User: Which surface does this nanobody cover on its target, a T9SS type A sorting domain-containing protein from an Ignavibacteria bacterium?

Target: MIGTPDNFSLTQNYPNPFNPSTKISYSIPSEGKVSLSIFDMTGKEVKSLVNSVQTAGYYSVSFDGSSLASGVYYYRVTVTGQNNFVATRKMLLVK

Starting nanobody: QVQLVESGGGLVQAGGSLRLSCAASGFTISNADGYWYRQAPGKEREWVAAISDDGGITRYADSVKGRFTISRDNAKNTVYLQMNSLKPEDTAVYYCNVIRIDSGGIVSFYWGQGTQVTVSA

Here is the predicted structure of the unmutated complex.
């Protein structure tokens, strides 16, 4: 779909499970400050993929897990602006 | 309260078998993927196996492929790990794990106490 999204979304990463790379996609319907980060099973942030103001749109960000151990990770998007959004999903790294 | 309880560990000779159980209470595991990890003395905790919420997809670490089988019984709110052809290298404390994510995005990690598996030569 080309154009401005109607809704916020955070989709399941693809591929999942992944080895060692995957893509994370989200959409924002209005401009906002976006934070997209990866966390390990202890809750430690292992990577910040997005930390900036973004205009309304569809976004896809690559993540490279080559330096990480196989296992479960989660990613969280936070959007702050005219409307706020938070979503979290799990992904599995199988090297 | 959310609890995970592992059981079924013990001492076994190389080549033997054990079946581990992870019983959940305080939440319904049928809506969650199941995971097993293990930790050998002096080593970091490592991922062993994963099973999807409906049981249709399983994945294994290379070190256990072909020997271990993860399964689930959602009616009993339980995930299992069948461990065959055990080796001394499999000696570890085995943990099951669940991540809960609430409506505000708060993540809670739940681990059981672990169950010891010891494989003698």
């Amino acid at each position: 779909m080309i154009g401005t999204p109607d809704n916020f979304s955070l989709t399941q990463n693809y591929p999942n499970p992944f080895n060692p790379s995957t893509k994370i996609s989200y959409s924002i319907p209005s401009e906002g400050k976006v934070s997209l980060s990866i966390f390990d099973m202890t809750g430690k942030e292992v990577k910040s993929l997005v930390n900036s103001v973004q205009t309304a749109g569809y976004y896809s960000v690559s993540f490279d897990g080559s330096s990480l151990a196989s296992g479960v990770y989660y990613y969280r998007v936070t959007v702050t602006g005219q409307n706020n959004f938070v979503a979290t999903r799990k992904m599995l790294l199988v090297k | 309260q959310v609890q995970l309880v592992e059981s079924g560990g013990g001492l076994v000779q190389a080549g033997g078998s054990l079946r581990l159980s992870c019983a959940a209470s305080g939440f319904t595991i049928s809506n969650a993927d199941g995971y097993w990890y293990r930790q050998a003395p002096g080593k970091e905790r490592e991922w062993v196996a994963a099973i999807s919420d409906d049981g249709g997809i399983t994945r294994y670490a290379d070190s256990v492929k072909g020997r271990f089988t993860i399964s689930r019984d959602n009616a009993k709110n339980t995930v299992y790990l069948q461990m065959n052809s055990l080796k001394p290298e499999d000696t570890a404390v085995y943990y099951c794990n669940v991540i809960r994510i609430d409506s505000g995005g708060i993540v809670s990690f739940y681990w059981g106490q672990g169950t010891q598996v010891t494989v003698s030569a």

Advisor: It lies across target strands carrying V72, Y74, T88, K90 and L92, and reaches loops at P17 and M41. Numbering is sequential along each chain, with no antibody scheme. Nothing here is measured: all structures and effects on binding are a model's predictions.

User: The first trial makes D54G, R100L, G104S and I106D in the binder. Is that favourable?

Advisor: Yes, it is predicted to be favourable, and becomes the running best. Positions 54 in CDR2 and 100 in CDR3 have no stable contact before or after, and 104 still grazes target V86. D106 now brushes target R76, a plausible charge match. Binder Y37 and R45 gain packing on target M41, while binder I99 loses it. No single edit can take the credit.

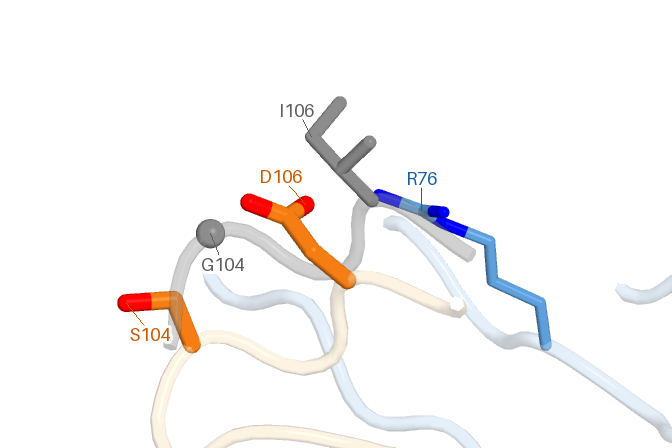
G104S and I106D near target R76, with old side chains gray, new ones orange and target residues blue. Dashes in these pictures mark polar contacts in a single prediction; the discussion ignores those that don't recur across predictions.

User: Are A50Q and G105L together likely to harm binding?

Advisor: Yes, the predicted harm is large, and the pair is dropped. Previously A50 in CDR2 just reaches target L92, and the G105 backbone in CDR3 hydrogen-bonds to target T88. The variant has no reliable pose. Either larger side chain might crowd its site.

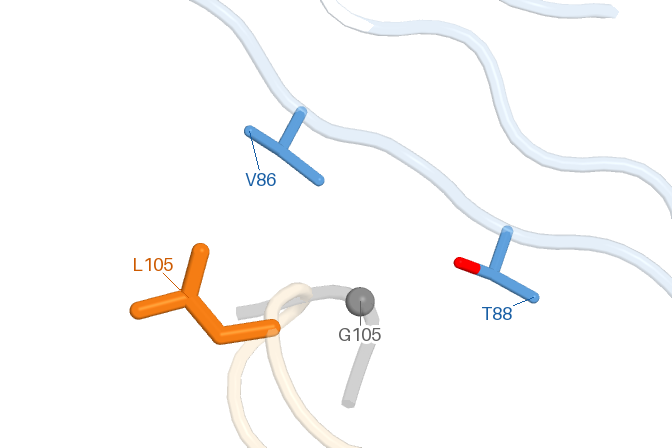
G105L with target V86 and T88.

User: Are D106H and V107L bad news?

Advisor: Yes, predicted binding suffers badly, so neither stays. The CDR3 edits remove the negative charge near target R76 and lengthen the valine resting on target Y74 and T88. The model cannot place this variant convincingly, and either edit could be responsible.

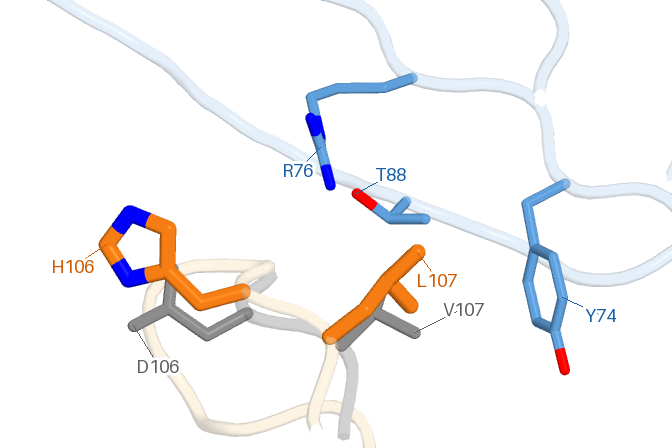
V107L and D106H with target Y74, R76 and T88.

User: Where does F109Y land relative to the running best?

Advisor: Below it in the predictions, so it is set aside. F109 in CDR3 lies against target M41, T42, G43 and Y74. Tyrosine keeps the first three and hydrogen-bonds to the T42 backbone, but loses Y74, while binder R45 loses M41. The new bond apparently fails to repay the lost packing.

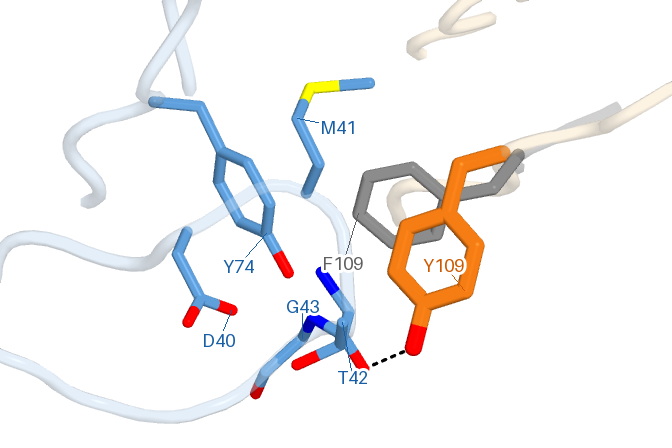
F109Y with target D40, M41, T42, G43 and Y74.

User: Say we build in D33Y, I99W, G105Y and V107A. Gain, loss or no real change?

Advisor: A large predicted loss, with no trustworthy pose, and the set is discarded. D33Y removes CDR1's salt bridge to target K90. Tryptophan replaces the I99 that fits against target V72 and K90, tyrosine adds bulk where G105 bonds to target T88, and alanine trims the side chain on target Y74 and T88. Any of these could matter.

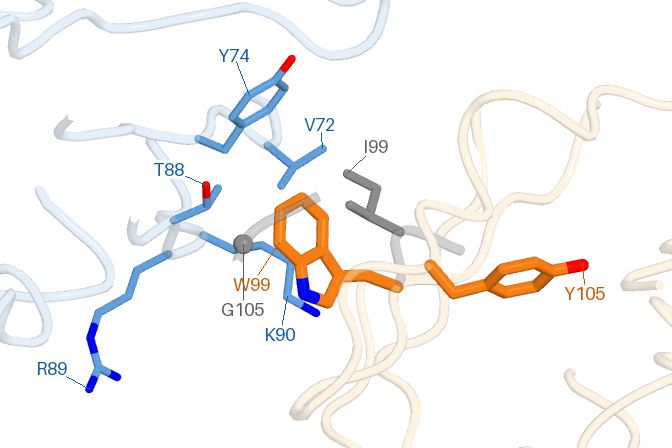
I99W and G105Y overlaid on the earlier design's pose, with target V72, Y74, T88, R89 and K90.

User: Would I99L, I101K, V107T and F109R be a favourable change?

Advisor: No, they are predicted to be strongly unfavourable and are left behind. All four original CDR3 residues supply hydrophobic packing, with I101 lying along target T88, R89 and K90. Three become polar or charged, and lysine at 101 could be repelled by its positive neighbours. With no credible pose, that remains an inference.

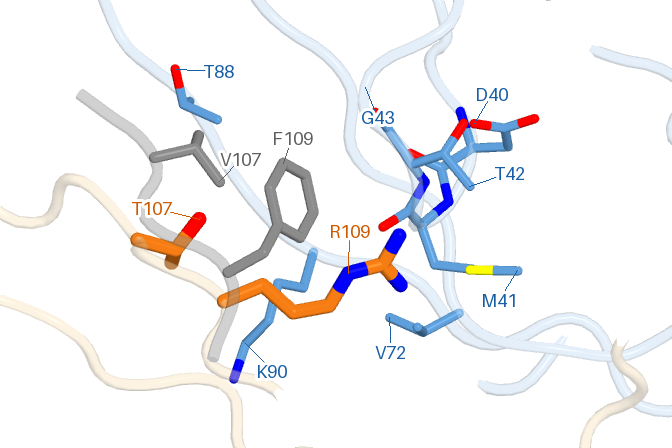
F109R and V107T overlaid on the earlier design's pose, with target D40, M41, T42, G43, V72, T88 and K90.

User: Is R59I with G105L likely to be harmful?

Advisor: Yes, very harmful in the model, so the running best stands. R59 in CDR2 spans target P17, L92 and V94, a reach isoleucine may lack. But the glycine beside target T88 also changes, and the variant's placement is too uncertain to separate the effects.

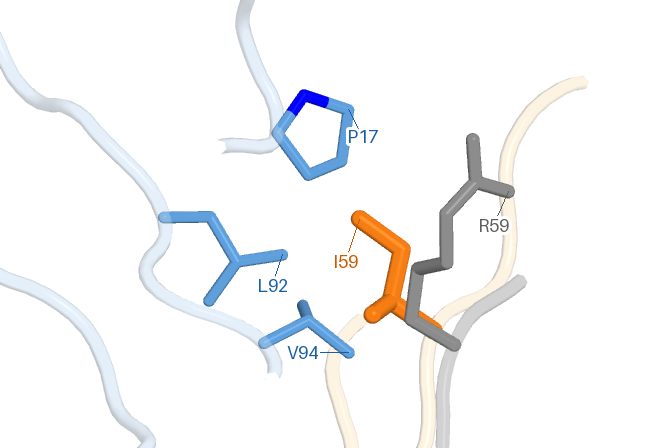
R59I with target P17, L92 and V94.

User: Do D33E, S104M, G105I and V107F spell trouble?

Advisor: Yes, predicted binding falls steeply, and none is kept. Glutamate retains the charge facing target K90 but extends it. The other edits enlarge CDR3 beside target V86, T88 and Y74. No dependable pose emerges, and crowding is one possible reason.

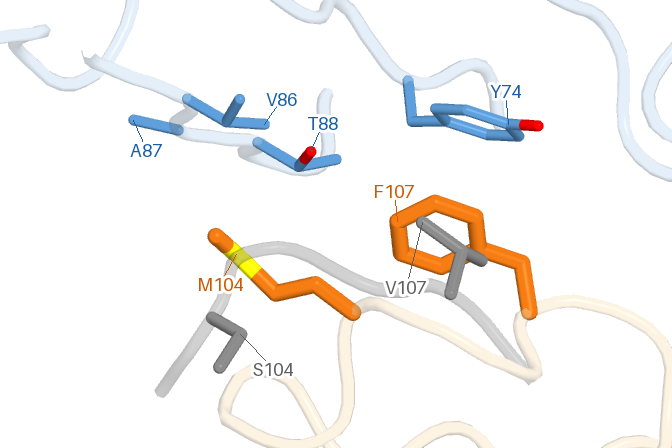
V107F and S104M overlaid on the earlier design's pose, with target Y74, V86, A87 and T88.

User: Where does V107I alone land?

Advisor: Below the running best, by prediction, so valine stays. Isoleucine keeps target Y74 but loses T88. Binder F109 also loses target T42 and G43, and binder R45 loses target M41, though binder I99 regains it. One extra carbon seems to shift the neighbouring packing.

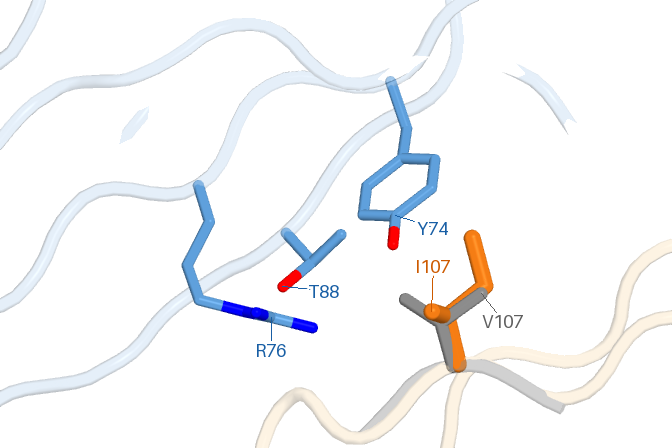
V107I with target Y74, R76 and T88.

User: Suppose we put in S104Q. Gain, loss or no real change?

Advisor: No real predicted change, and serine remains. Both side chains only skim target V86, so the longer amide appears to find no useful partner.

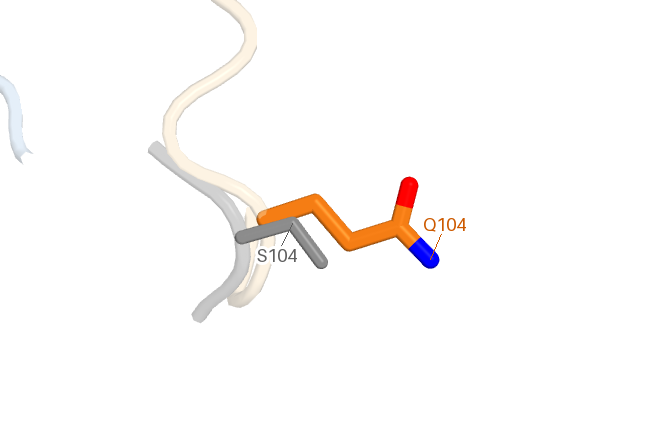
S104Q, with no target residue close enough to draw.

User: Is S104M favourable?

Advisor: It is predicted to be neutral and is not adopted. Methionine also just grazes target V86. Polar and hydrophobic replacements fare alike, suggesting that this CDR3 position sits at the interface's margin.

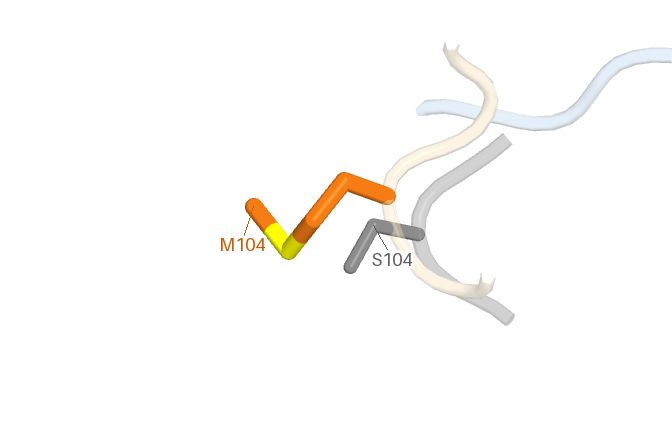
S104M, with no target residue close enough to draw.

User: Is S52I likely to harm binding?

Advisor: No, a large benefit is predicted, and this becomes the running best. S52 in CDR2 has no lasting target contact, whereas isoleucine packs against target P17. Binder I57 also gains P17, and binder A50 settles onto target L92. The hydrophobic side chain probably completes a cluster around the proline ring.

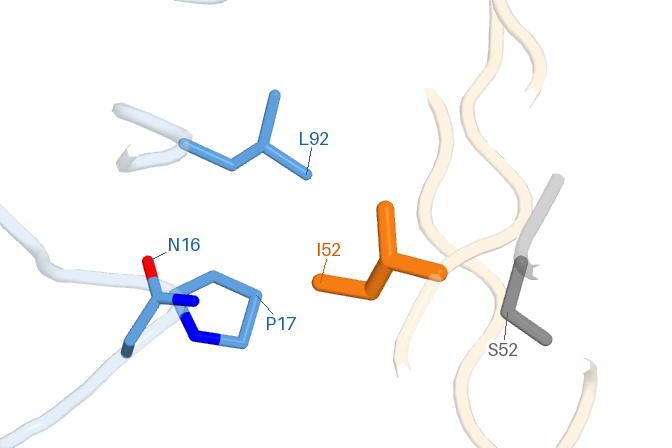
S52I with target N16, P17 and L92.

User: Are R59I, D106Y, V107M and F109Y bad news?

Advisor: Yes, predicted binding drops sharply, and all are rejected. They alter the packing on target P17, L92 and V94, the charge near R76, and the contacts around Y74 and M41. F109Y has already fared worse alone, but without a reliable pose the blame cannot be divided.

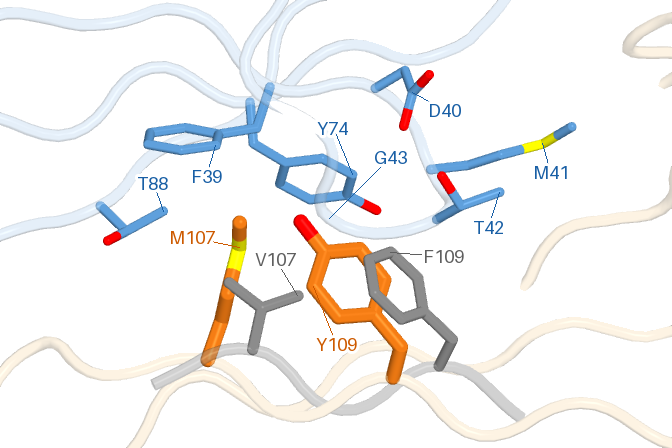
F109Y and V107M with target F39, D40, M41, T42, G43, Y74 and T88.

User: Where does the variant with N97T, S104F, V107I and F109L land?

Advisor: On par in the predictions, so the running best is unchanged. In CDR3, T97 packs on target M41, which asparagine only brushes, while L109 keeps M41 but gives up target T42, G43 and Y74. F104 skims target R76 and V86. I107 holds both target Y74 and T88 this time, so its fit seems to depend on context. Gains and losses may cancel.

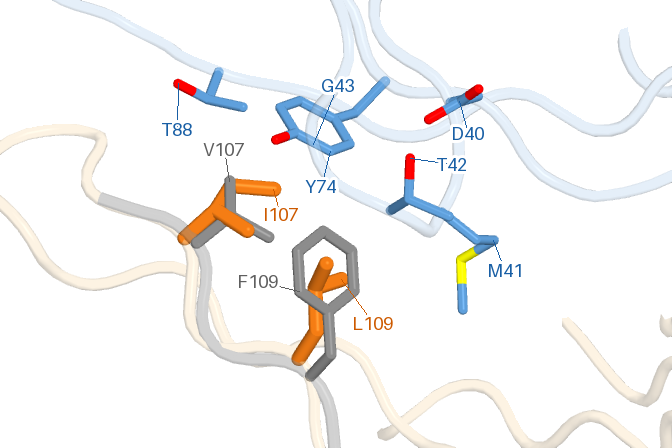
F109L and V107I with target D40, M41, T42, G43, Y74 and T88.

User: Say we introduce N97M and F109T. Gain, loss or no real change?

Advisor: A predicted gain, making this the running best. M97 turns a glancing contact with target M41 into hydrophobic packing. T109 gives up phenylalanine's broad contacts but hydrogen-bonds to the M41 backbone, and binder D33 gains packing on target K90. Engaging both side chain and backbone of M41 may explain the gain, though neither edit is tested alone.

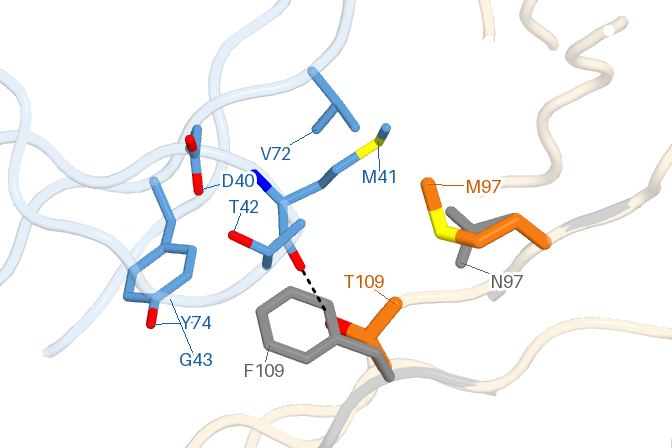
F109T and N97M with target D40, M41, T42, G43, V72 and Y74.

User: Are Y35H and D106F favourable?

Advisor: No, they are predicted to be unfavourable, and both are dropped. H35 in CDR1 still rests on target V72, with a smaller, more polar ring. F106 loses aspartate's slight contact with target R76, and binder D33 loses its packing on target K90. Either edit could account for the decline.

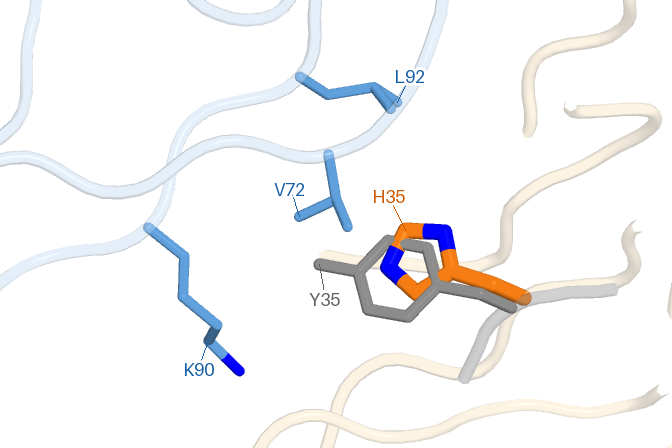
Y35H with target V72, K90 and L92.

User: Are Y35F, G105L, D106G and V107T likely to be harmful?

Advisor: Yes, severely so in the model, and none carries forward. Y35F removes a hydroxyl from the ring on target V72, while the rest rebuild the CDR3 stretch facing target Y74, R76 and T88. The variant finds no convincing pose, so this says little about Y35F itself.

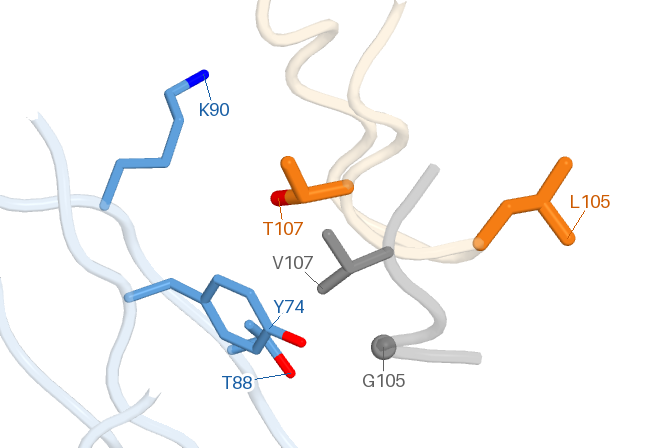
V107T and G105L overlaid on the earlier design's pose, with target Y74, T88 and K90.

User: Is I99Y bad news?

Advisor: Yes, predicted binding suffers greatly, so isoleucine stays. I99 packs against target M41, V72 and K90, and its backbone hydrogen-bonds to K90. Tyrosine keeps that packing, adds target Y74 and bonds to the M41 backbone. However, the K90 bond disappears, and binder I101 loses target R89. The ring may push CDR3 off that strand despite making new contacts.

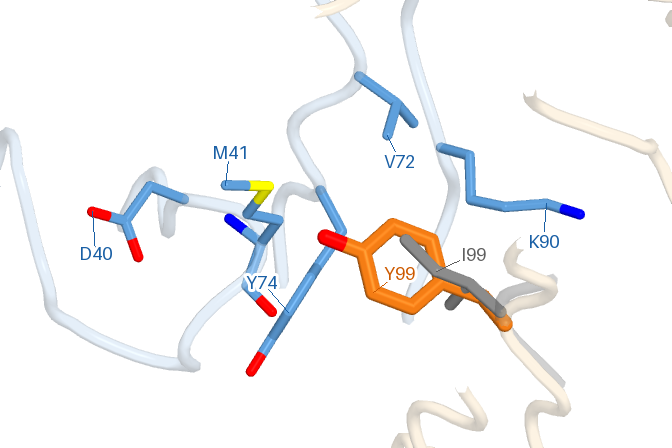
I99Y with target D40, M41, V72, Y74 and K90.

User: Where does I99T with G105L land?

Advisor: Far below the running best in the predictions, and it is discarded. T99 keeps only its packing on target K90. L105 still makes a backbone hydrogen bond with target T88, but binder I101 loses target T88, R89 and K90. New contacts from binder M97 to target V72 and binder T109 to target Y74 evidently don't compensate. Either edit might unseat the loop.

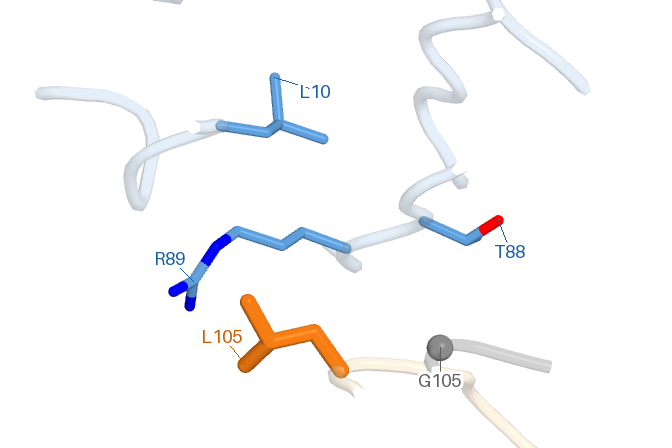
G105L with target L10, T88 and R89, the old binder overlaid on the new pose.

User: Which design is best overall, and what does this target want?

Advisor: The best carries S52I, D54G, N97M, R100L, G104S, I106D and F109T. It is predicted to bind far better than the start, with a confidently modelled interface.

Final nanobody: QVQLVESGGGLVQAGGSLRLSCAASGFTISNADGYWYRQAPGKEREWVAAIIDGGGITRYADSVKGRFTISRDNAKNTVYLQMNSLKPEDTAVYYCMVILIDSSGDVSTYWGQGTQVTVSA

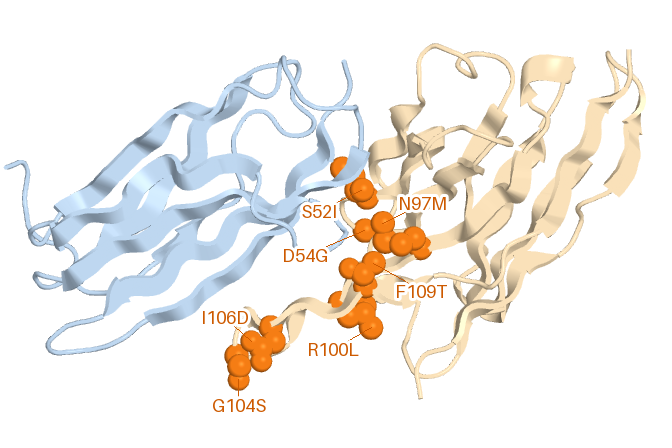
The final complex, with the target pale blue, the binder pale orange and side chains that differ from the start as orange spheres.

Advisor: The predictions favour hydrophobic cover over target P17 and L92. Binder I52 is the clearest single gain, supported by A50, I57 and R59. Framework W47 covers target S70, G71, L92 and V94, while binder Y35 rests on target V72 and binder Y37 bonds to its backbone. Around target M41, they favour M97 paired with the small hydrogen-bonding T109, alongside binder Y37 and W111.

Along target T88 to K90, the favoured arrangement is binder D33 for the salt bridge, isoleucines at 99 and 101, glycine at 105 and a compact valine at 107 reaching target Y74. Binder position 104 tolerates varied side chains.

The predictions argue against tyrosine at binder 99 or 109, where new hydrogen bonds come at the cost of existing contacts. They also argue against bulk at 105: every variant replacing that glycine fares far worse, although each carries other edits too.